Interviewer: The target is a sulfurtransferase from Gammaproteobacteria: MQTINRQELEAMNGRENRDFVLINVLPREDFRREHIRTSINIPKACEDFAEQVERVAGSKERNVVLYCANFDCPLSTEAAHKLDEAGFRHVYDYEGGTADWLQNHH

The starting nanobody, numbered sequentially along its chain, is: EVQLVESGGGLVQPGGSLTLSCAASGFAVSTARMAWYRQAPGKKRELVAGVLRSGFTIYMDSVKGRFTISRDNAKNSVYLQMNSLRAEDTAVYYCAALILGRGGRAEWYWGQGTLVTVSS

Predicted structure:
């Protein structure tokens, strides 16, 4: 896995031809409360996490960006590790999370 | 064995400066999310500054422009430069690391803390 910062994610998210999937790995309740608008919720805790990510991405070759709540939250790093083990080729961890994104987007 | 050892705390007057150091062992600081947290008496522990594995930095609003976190991969160390110190910066400062284990679990590890007192 690699890390991605907010500016890099902003650049990817602004492209007309989206070449990535943005995934929130929190429980559904936390996602519904707040999230990055362009993201899809796939909880890290679900039993078939890597399979669900592959279905959404369409292949293991697609760029996948994972995030969770904030700097303190370890779940996106753990989820990215799961995808690496499952053979995903382009896994990115957005460590700043929802808190970093929303602080800078209104 | 993961260890984080803070140093550089002490007594300083308002407007003064201090540099905190964190010596890490048992892992490479470049592979971890590194941070400084602080806890004042009767308060909750709070994030002060963080440096991501990519080198990107995050600061709490009240310290922006006054504090600088830095990482030295060669010395396996993290620093907190604190300038323009205020009484409200008085706290025990903790070095912390989020480390991804072989089992795929990421856990926060903590140093013992170093006391910073800002008083006239």
């Amino acid at each position: 896995m690699q890390t991605i910062n907010r500016q890099e994610l902003e650049a990817m998210n602004g492209r007309e031809n989206r070449d990535f999937v943005l995934i929130n790995v929190l429980p559904r309740e936390d996602f519904r409360r707040e999230h990055i608008r362009t993201s899809i919720n796939i909880p890290k805790a679900c039993e078939d996490f890597a399979e669900q990510v592959e279905r959404v991405a369409g292949s293991k070759e697609r760029n996948v960006v994972l995030y969770c709540a904030n700097f303190d939250c370890p779940l996106s790093t753990e989820a990215a590790h799961k995808l690496d083990e499952a053979g995903f080729r382009h896994v990115y961890d957005y460590e700043g999370g929802t808190a970093d994104w929303l602080q800078n987007h209104h | 064995e993961v260890q984080l050892v803070e140093s550089g705390g002490g007594l300083v007057q308002p407007g003064g400066s201090l540099t905190l150091s964190c010596a890490a062992s048992g892992f490479a600081v470049s592979t971890a999310r590194m941070a400084w947290y602080r806890q004042a008496p009767g308060k909750k522990r709070e994030l002060v500054a963080g440096v991501l594995r990519s080198g990107f930095t995050i600061y709490m609003d009240s310290v922006k422009g006054r504090f600088t976190i830095s990482r030295d991969n060669a010395k396996n160390s993290v620093y907190l430069q604190m300038n323009s110190l205020r009484a409200e910066d008085t706290a025990v400062y903790y070095c912390a690391a989020l480390i991804l284990g072989r089992g795929g679990r990421a856990e926060w590890y903590w140093g013992q803390g170093t006391l910073v007192t800002v008083s006239s």

Designer: All structures and binding effects here are computed predictions, not measurements.

Interviewer: The first trial pairs I58F with W108Y. The binder's Ile58 in CDR2 and Trp108 in CDR3 both rest against target Phe71, and Trp108 also touches target Asp72 and hydrogen-bonds to its backbone. Does binding rise?

Designer: No, predicted binding falls sharply, with no reliable bound arrangement. The fit around Phe71 may be disrupted, but neither mutation can be blamed alone.

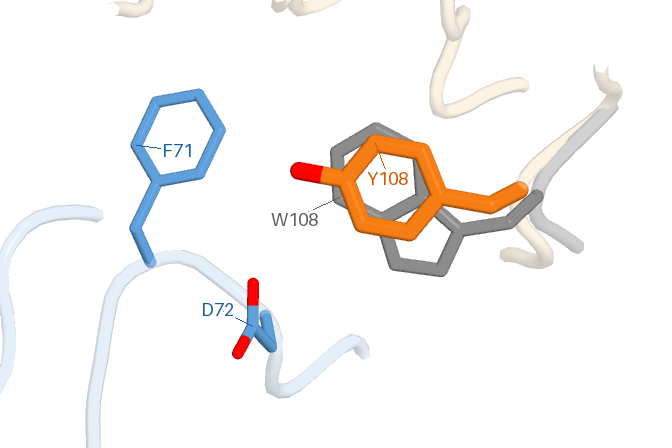
W108Y is overlaid on the earlier pose, with the old side chain gray, the new one orange, and target Phe71 and Asp72 blue. Throughout, dashed lines are the polar contacts of just the one model drawn; the text follows the consensus of the predictions, so the two can differ.

Interviewer: Next come R33M and L100M. Arg33 in CDR1 lies against target Phe71, hydrogen-bonds to Thr77 and the backbones of Phe71 and Cys73, and forms a salt bridge with Glu95. Leu100 in CDR3 touches target Thr77 and His81. Is binding preserved?

Designer: No, it is predicted to be greatly reduced, and no convincing complex emerges. Methionine cannot reproduce arginine's polar network, though either mutation could be responsible.

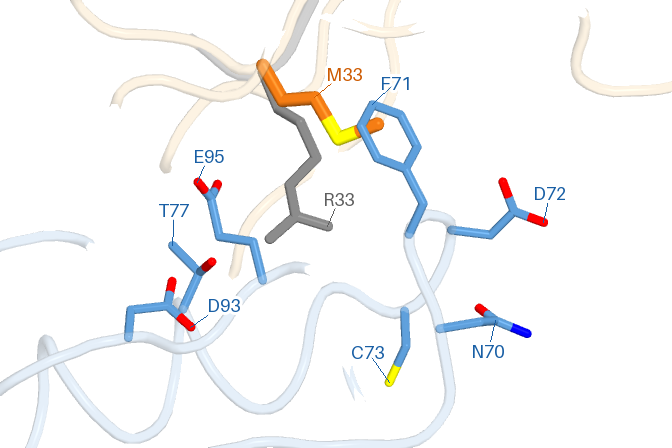
R33M is overlaid on the earlier pose near target Phe71, Cys73, Thr77 and Glu95.

Interviewer: Arg53 in CDR2 touches target Thr3 and forms salt bridges with Asp93 and Glu95. Does R53W do anything to binding?

Designer: Yes, it weakens predicted binding. Tryptophan lies against target Met1 and Thr77, which probably cannot repay the lost charge pairing.

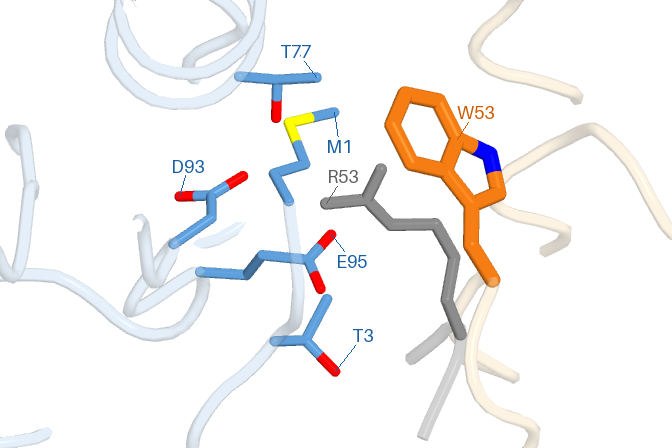
R53W is shown with target Met1, Thr3, Thr77, Asp93 and Glu95.

Interviewer: What does L100Q do, replacing the leucine against target Thr77 and His81?

Designer: It weakens modelled binding severely, leaving the binder's placement uncertain. That patch may prefer a nonpolar partner to an amide.

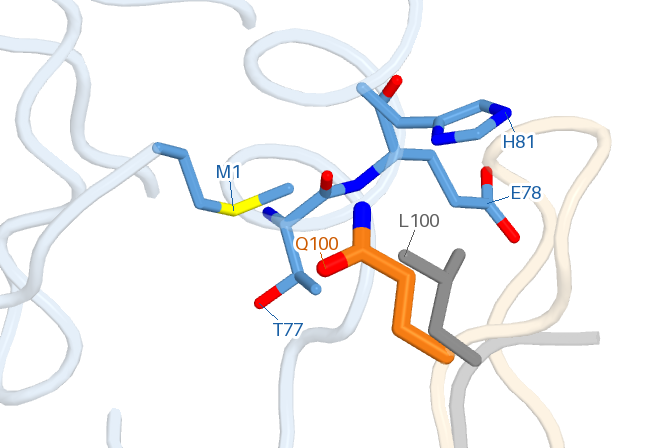
L100Q is overlaid on the earlier pose near target Thr77 and His81.

Interviewer: In CDR3, Gly104 grazes target Glu78 and His81, while Ala106 sits against Glu78 and hydrogen-bonds to it through its own backbone. Is G104R with A106W worth pursuing?

Designer: No, it is predicted to bind far worse, without a dependable pose. Two bulky replacements for small residues may crowd the loop.

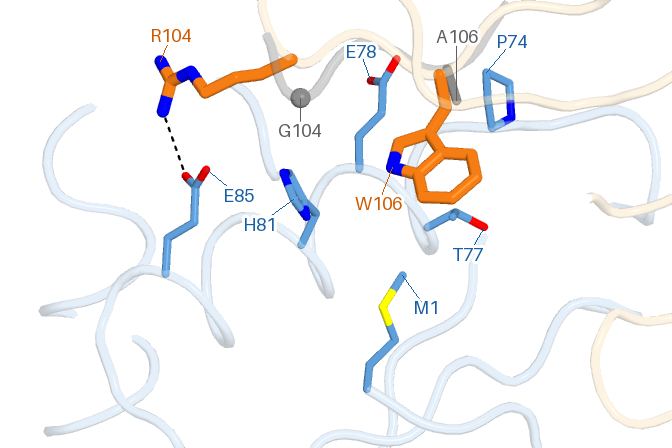
G104R and A106W are shown with target Pro74, Glu78, His81 and Glu85.

Interviewer: R33S changes only the arginine linking target Phe71, Cys73, Thr77 and Glu95. Does it hurt or help?

Designer: It hurts predicted binding badly, and no trustworthy complex results. Serine is probably too short to span those partners, and it has no charge for Glu95.

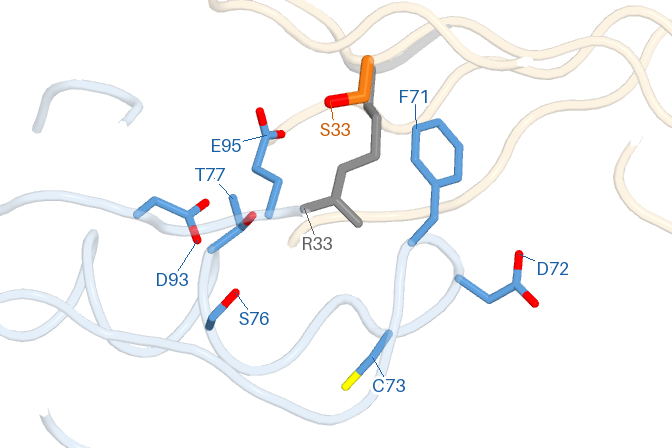
R33S is overlaid on the earlier pose near target Phe71, Cys73, Thr77 and Glu95.

Interviewer: Does binding rise when R33Y replaces that same arginine between target Phe71 and Glu95?

Designer: No, computed binding falls steeply, again with no clear placement. Neither a small nor an aromatic side chain substitutes, suggesting that the site needs arginine's combination of reach, charge and hydrogen-bond donors.

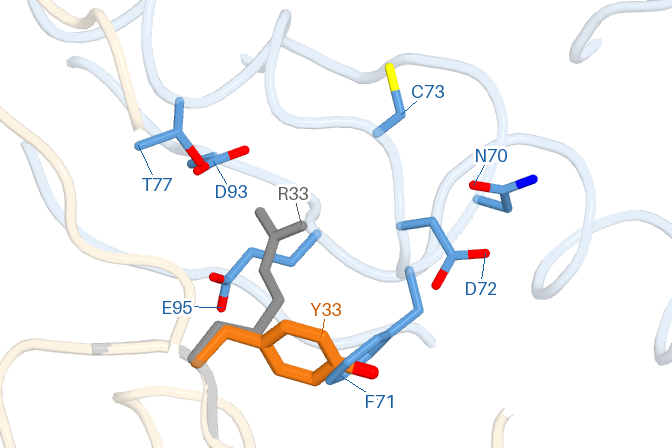
R33Y is overlaid on the earlier pose near target Phe71, Cys73, Thr77 and Glu95.

Interviewer: Arg105 in CDR3 only brushes target Glu78. Is binding preserved with R105P?

Designer: No, it is predicted to be much reduced. Proline brushes Glu78 too, so contacts don't explain the loss. Its ring may restrict the backbone next to binder Ala106.

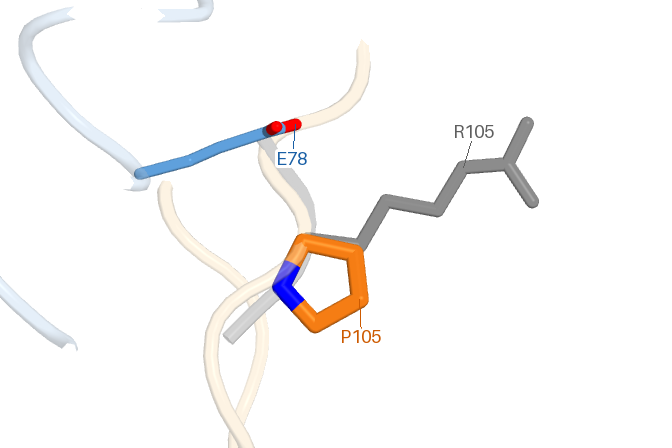
R105P is shown with target Glu78.

Interviewer: Does G104R alone do anything, at the glycine that grazes target Glu78 and His81?

Designer: Yes, it weakens predicted binding, even though arginine rests on His81 and gains a salt bridge with target Glu85. The loop may need glycine's flexibility. The earlier pair fares worse still, suggesting that A106W adds harm.

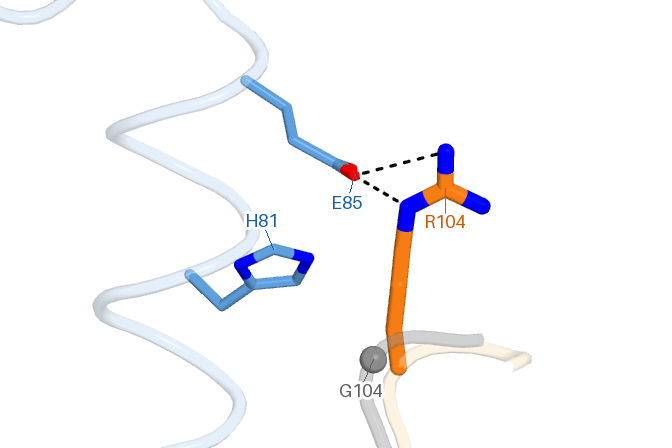
G104R is shown with target His81 and Glu85.

Interviewer: Phe56 in CDR2 lies against target Asn5. What does F56L do?

Designer: Nothing notable; predicted binding holds steady, and the starting sequence remains the best design so far. Leucine only skims target Asn5 and Glu8, so the ring's contact seems dispensable.

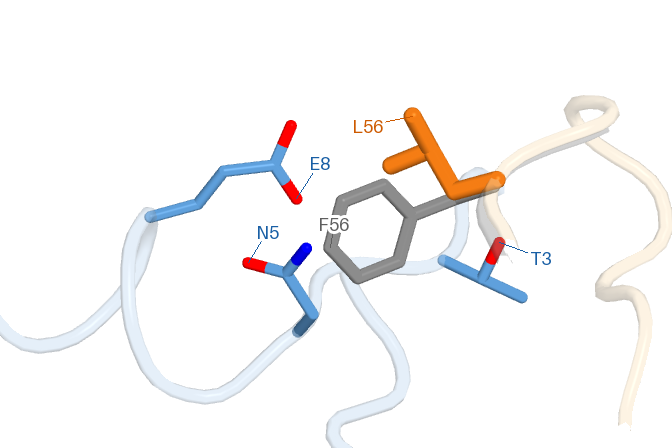
F56L is shown near target Thr3, Asn5 and Glu8, with the old binder overlaid on the new pose.

Interviewer: Is F56N, replacing the same ring against target Asn5, worth pursuing?

Designer: Yes, it is predicted to bind better and becomes the best design so far. Asparagine makes only faint contact with Asn5, so contacts don't explain the gain. A small polar group may suit this polar spot better than phenylalanine or leucine.

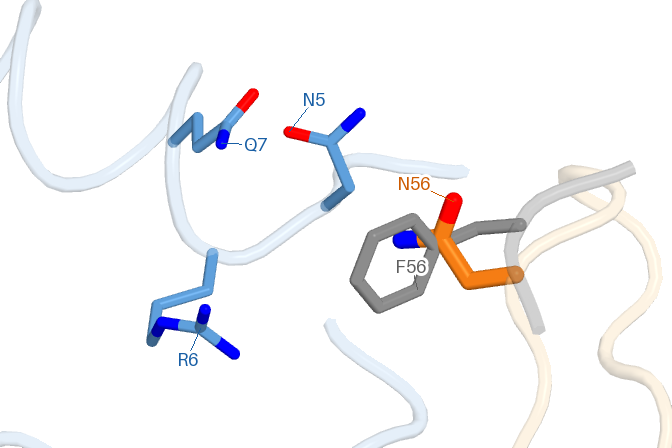
F56N is shown with target Asn5, Arg6 and Gln7.

Interviewer: With F56N carried forward, binder Arg53 touches target Thr3, pairs with Asp93 and Glu95, and makes a backbone hydrogen bond to Glu95. Does R53I hurt or help?

Designer: It hurts modelled binding. Isoleucine hardly reaches Glu95. As with tryptophan, the likely cost is removing a positive charge from an acidic patch.

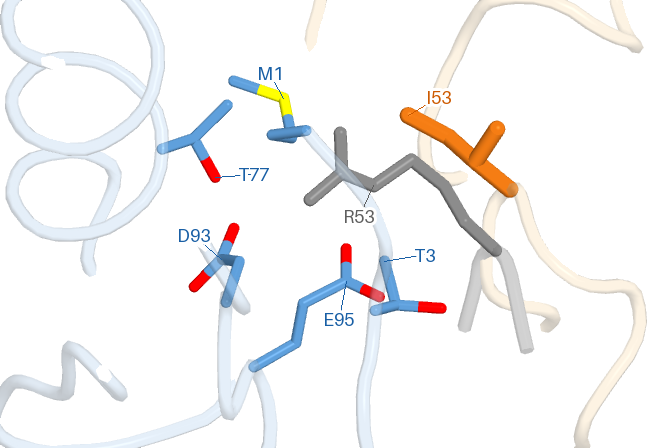
R53I is shown with target Thr3, Asp93 and Glu95.

Interviewer: In this design, binder Leu100 rests against target His81. Does binding rise after L100R?

Designer: No, predicted binding falls heavily. Yet arginine keeps the His81 contact and adds a hydrogen bond to it, while binder Leu52 gains contact with target Thr3. These additions don't explain the drop, but together with glutamine, the result suggests that position 100 favors a nonpolar side chain.

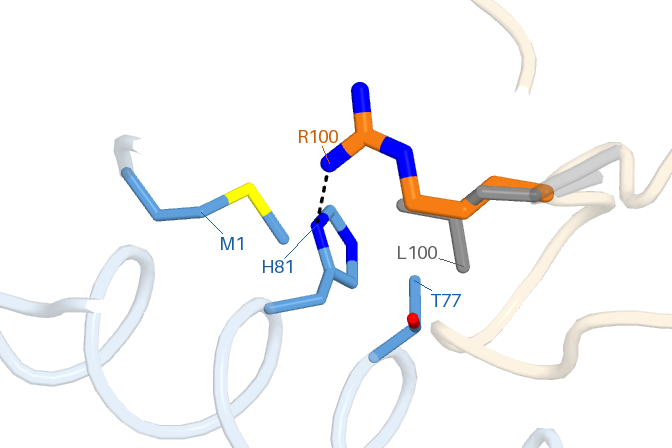
L100R is shown with target Met1, Thr77 and His81.

Interviewer: Leu52 in CDR2 touches target Phe71 and Glu95. Is binding preserved with L52Y?

Designer: It is preserved and improved in the prediction, so L52Y joins F56N in the best design so far. Tyrosine keeps both contacts and reaches target Gly96, although binder Arg33 loses a salt bridge it makes with target Asp93 in the preceding design. The broader ring probably covers this surface better.

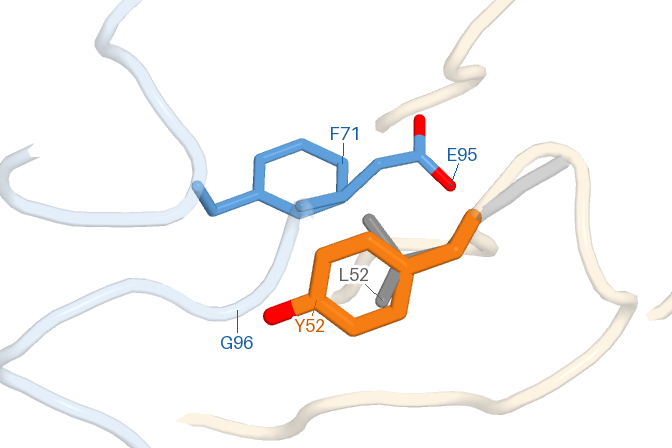
L52Y is shown with target Phe71, Glu95 and Gly96.

Interviewer: Ser54 in CDR2 lightly brushes target Thr3 and Glu95, while Glu107 in CDR3 has no consistent target contact. Do S54T and E107D together do anything?

Designer: Yes, they strengthen predicted binding, and both are kept. Thr54 settles against target Thr3 and Ile4, binder Arg53 gains a hydrogen bond to target Thr77, and Asp107 still lacks a regular target partner. Threonine's extra methyl group may improve the fit, but neither mutation is tested alone.

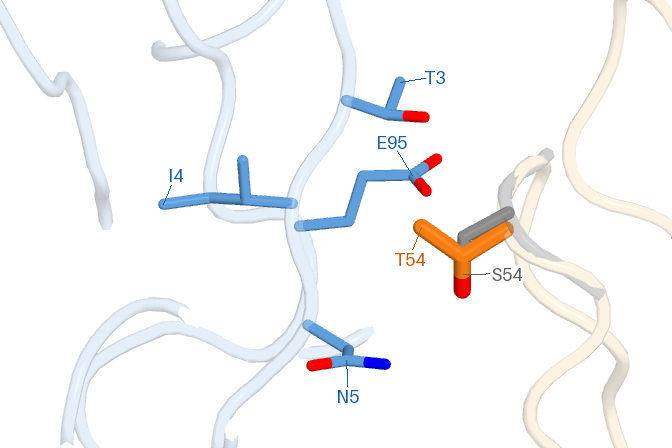
S54T is shown with target Thr3, Ile4, Asn5 and Glu95.

Interviewer: What does R105K do, at the arginine that skims target Glu78?

Designer: Computed binding holds steady, and the mutation is not kept. Lysine skims Glu78 too and, unlike proline, presumably preserves both charge and backbone freedom.

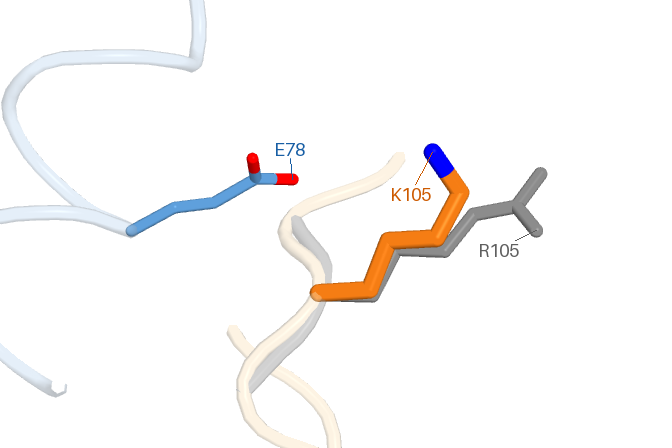
R105K is shown with target Glu78.

Interviewer: Which design is best overall?

Designer: The one carrying L52Y, S54T, F56N and E107D. It is predicted to bind far better than the start, with a confidently modelled interface in which Asn56 now hydrogen-bonds to target Asn5. Its sequence is: EVQLVESGGGLVQPGGSLTLSCAASGFAVSTARMAWYRQAPGKKRELVAGVYRTGNTIYMDSVKGRFTISRDNAKNSVYLQMNSLRAEDTAVYYCAALILGRGGRADWYWGQGTLVTVSS

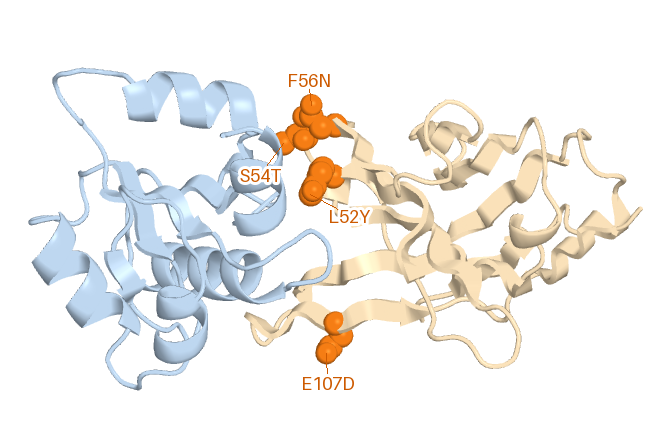
The final complex shows the target in pale blue and the binder in pale orange, with side chains that differ from the start as orange spheres.

Interviewer: What does this target want from a binder?

Designer: The predictions favor arginines at binder positions 33 and 53, the first reaching the target's Phe71 and Cys73 backbones and both serving the acidic patch around Glu95. Binder Ala35, Leu47, Ile58 and Trp108 surround target Phe71, though their individual contributions are untested. Tyrosine is favored at 52, a small polar amide at 56 and nonpolar leucine at 100, while Thr54 and Asp107 are supported only as a pair.

The predictions argue against replacing either key arginine, changing Ile58 and Trp108 together, or making position 100 polar. In CDR3, they favor keeping 104 and 106 small and avoiding proline at 105, even where the loop scarcely meets the target.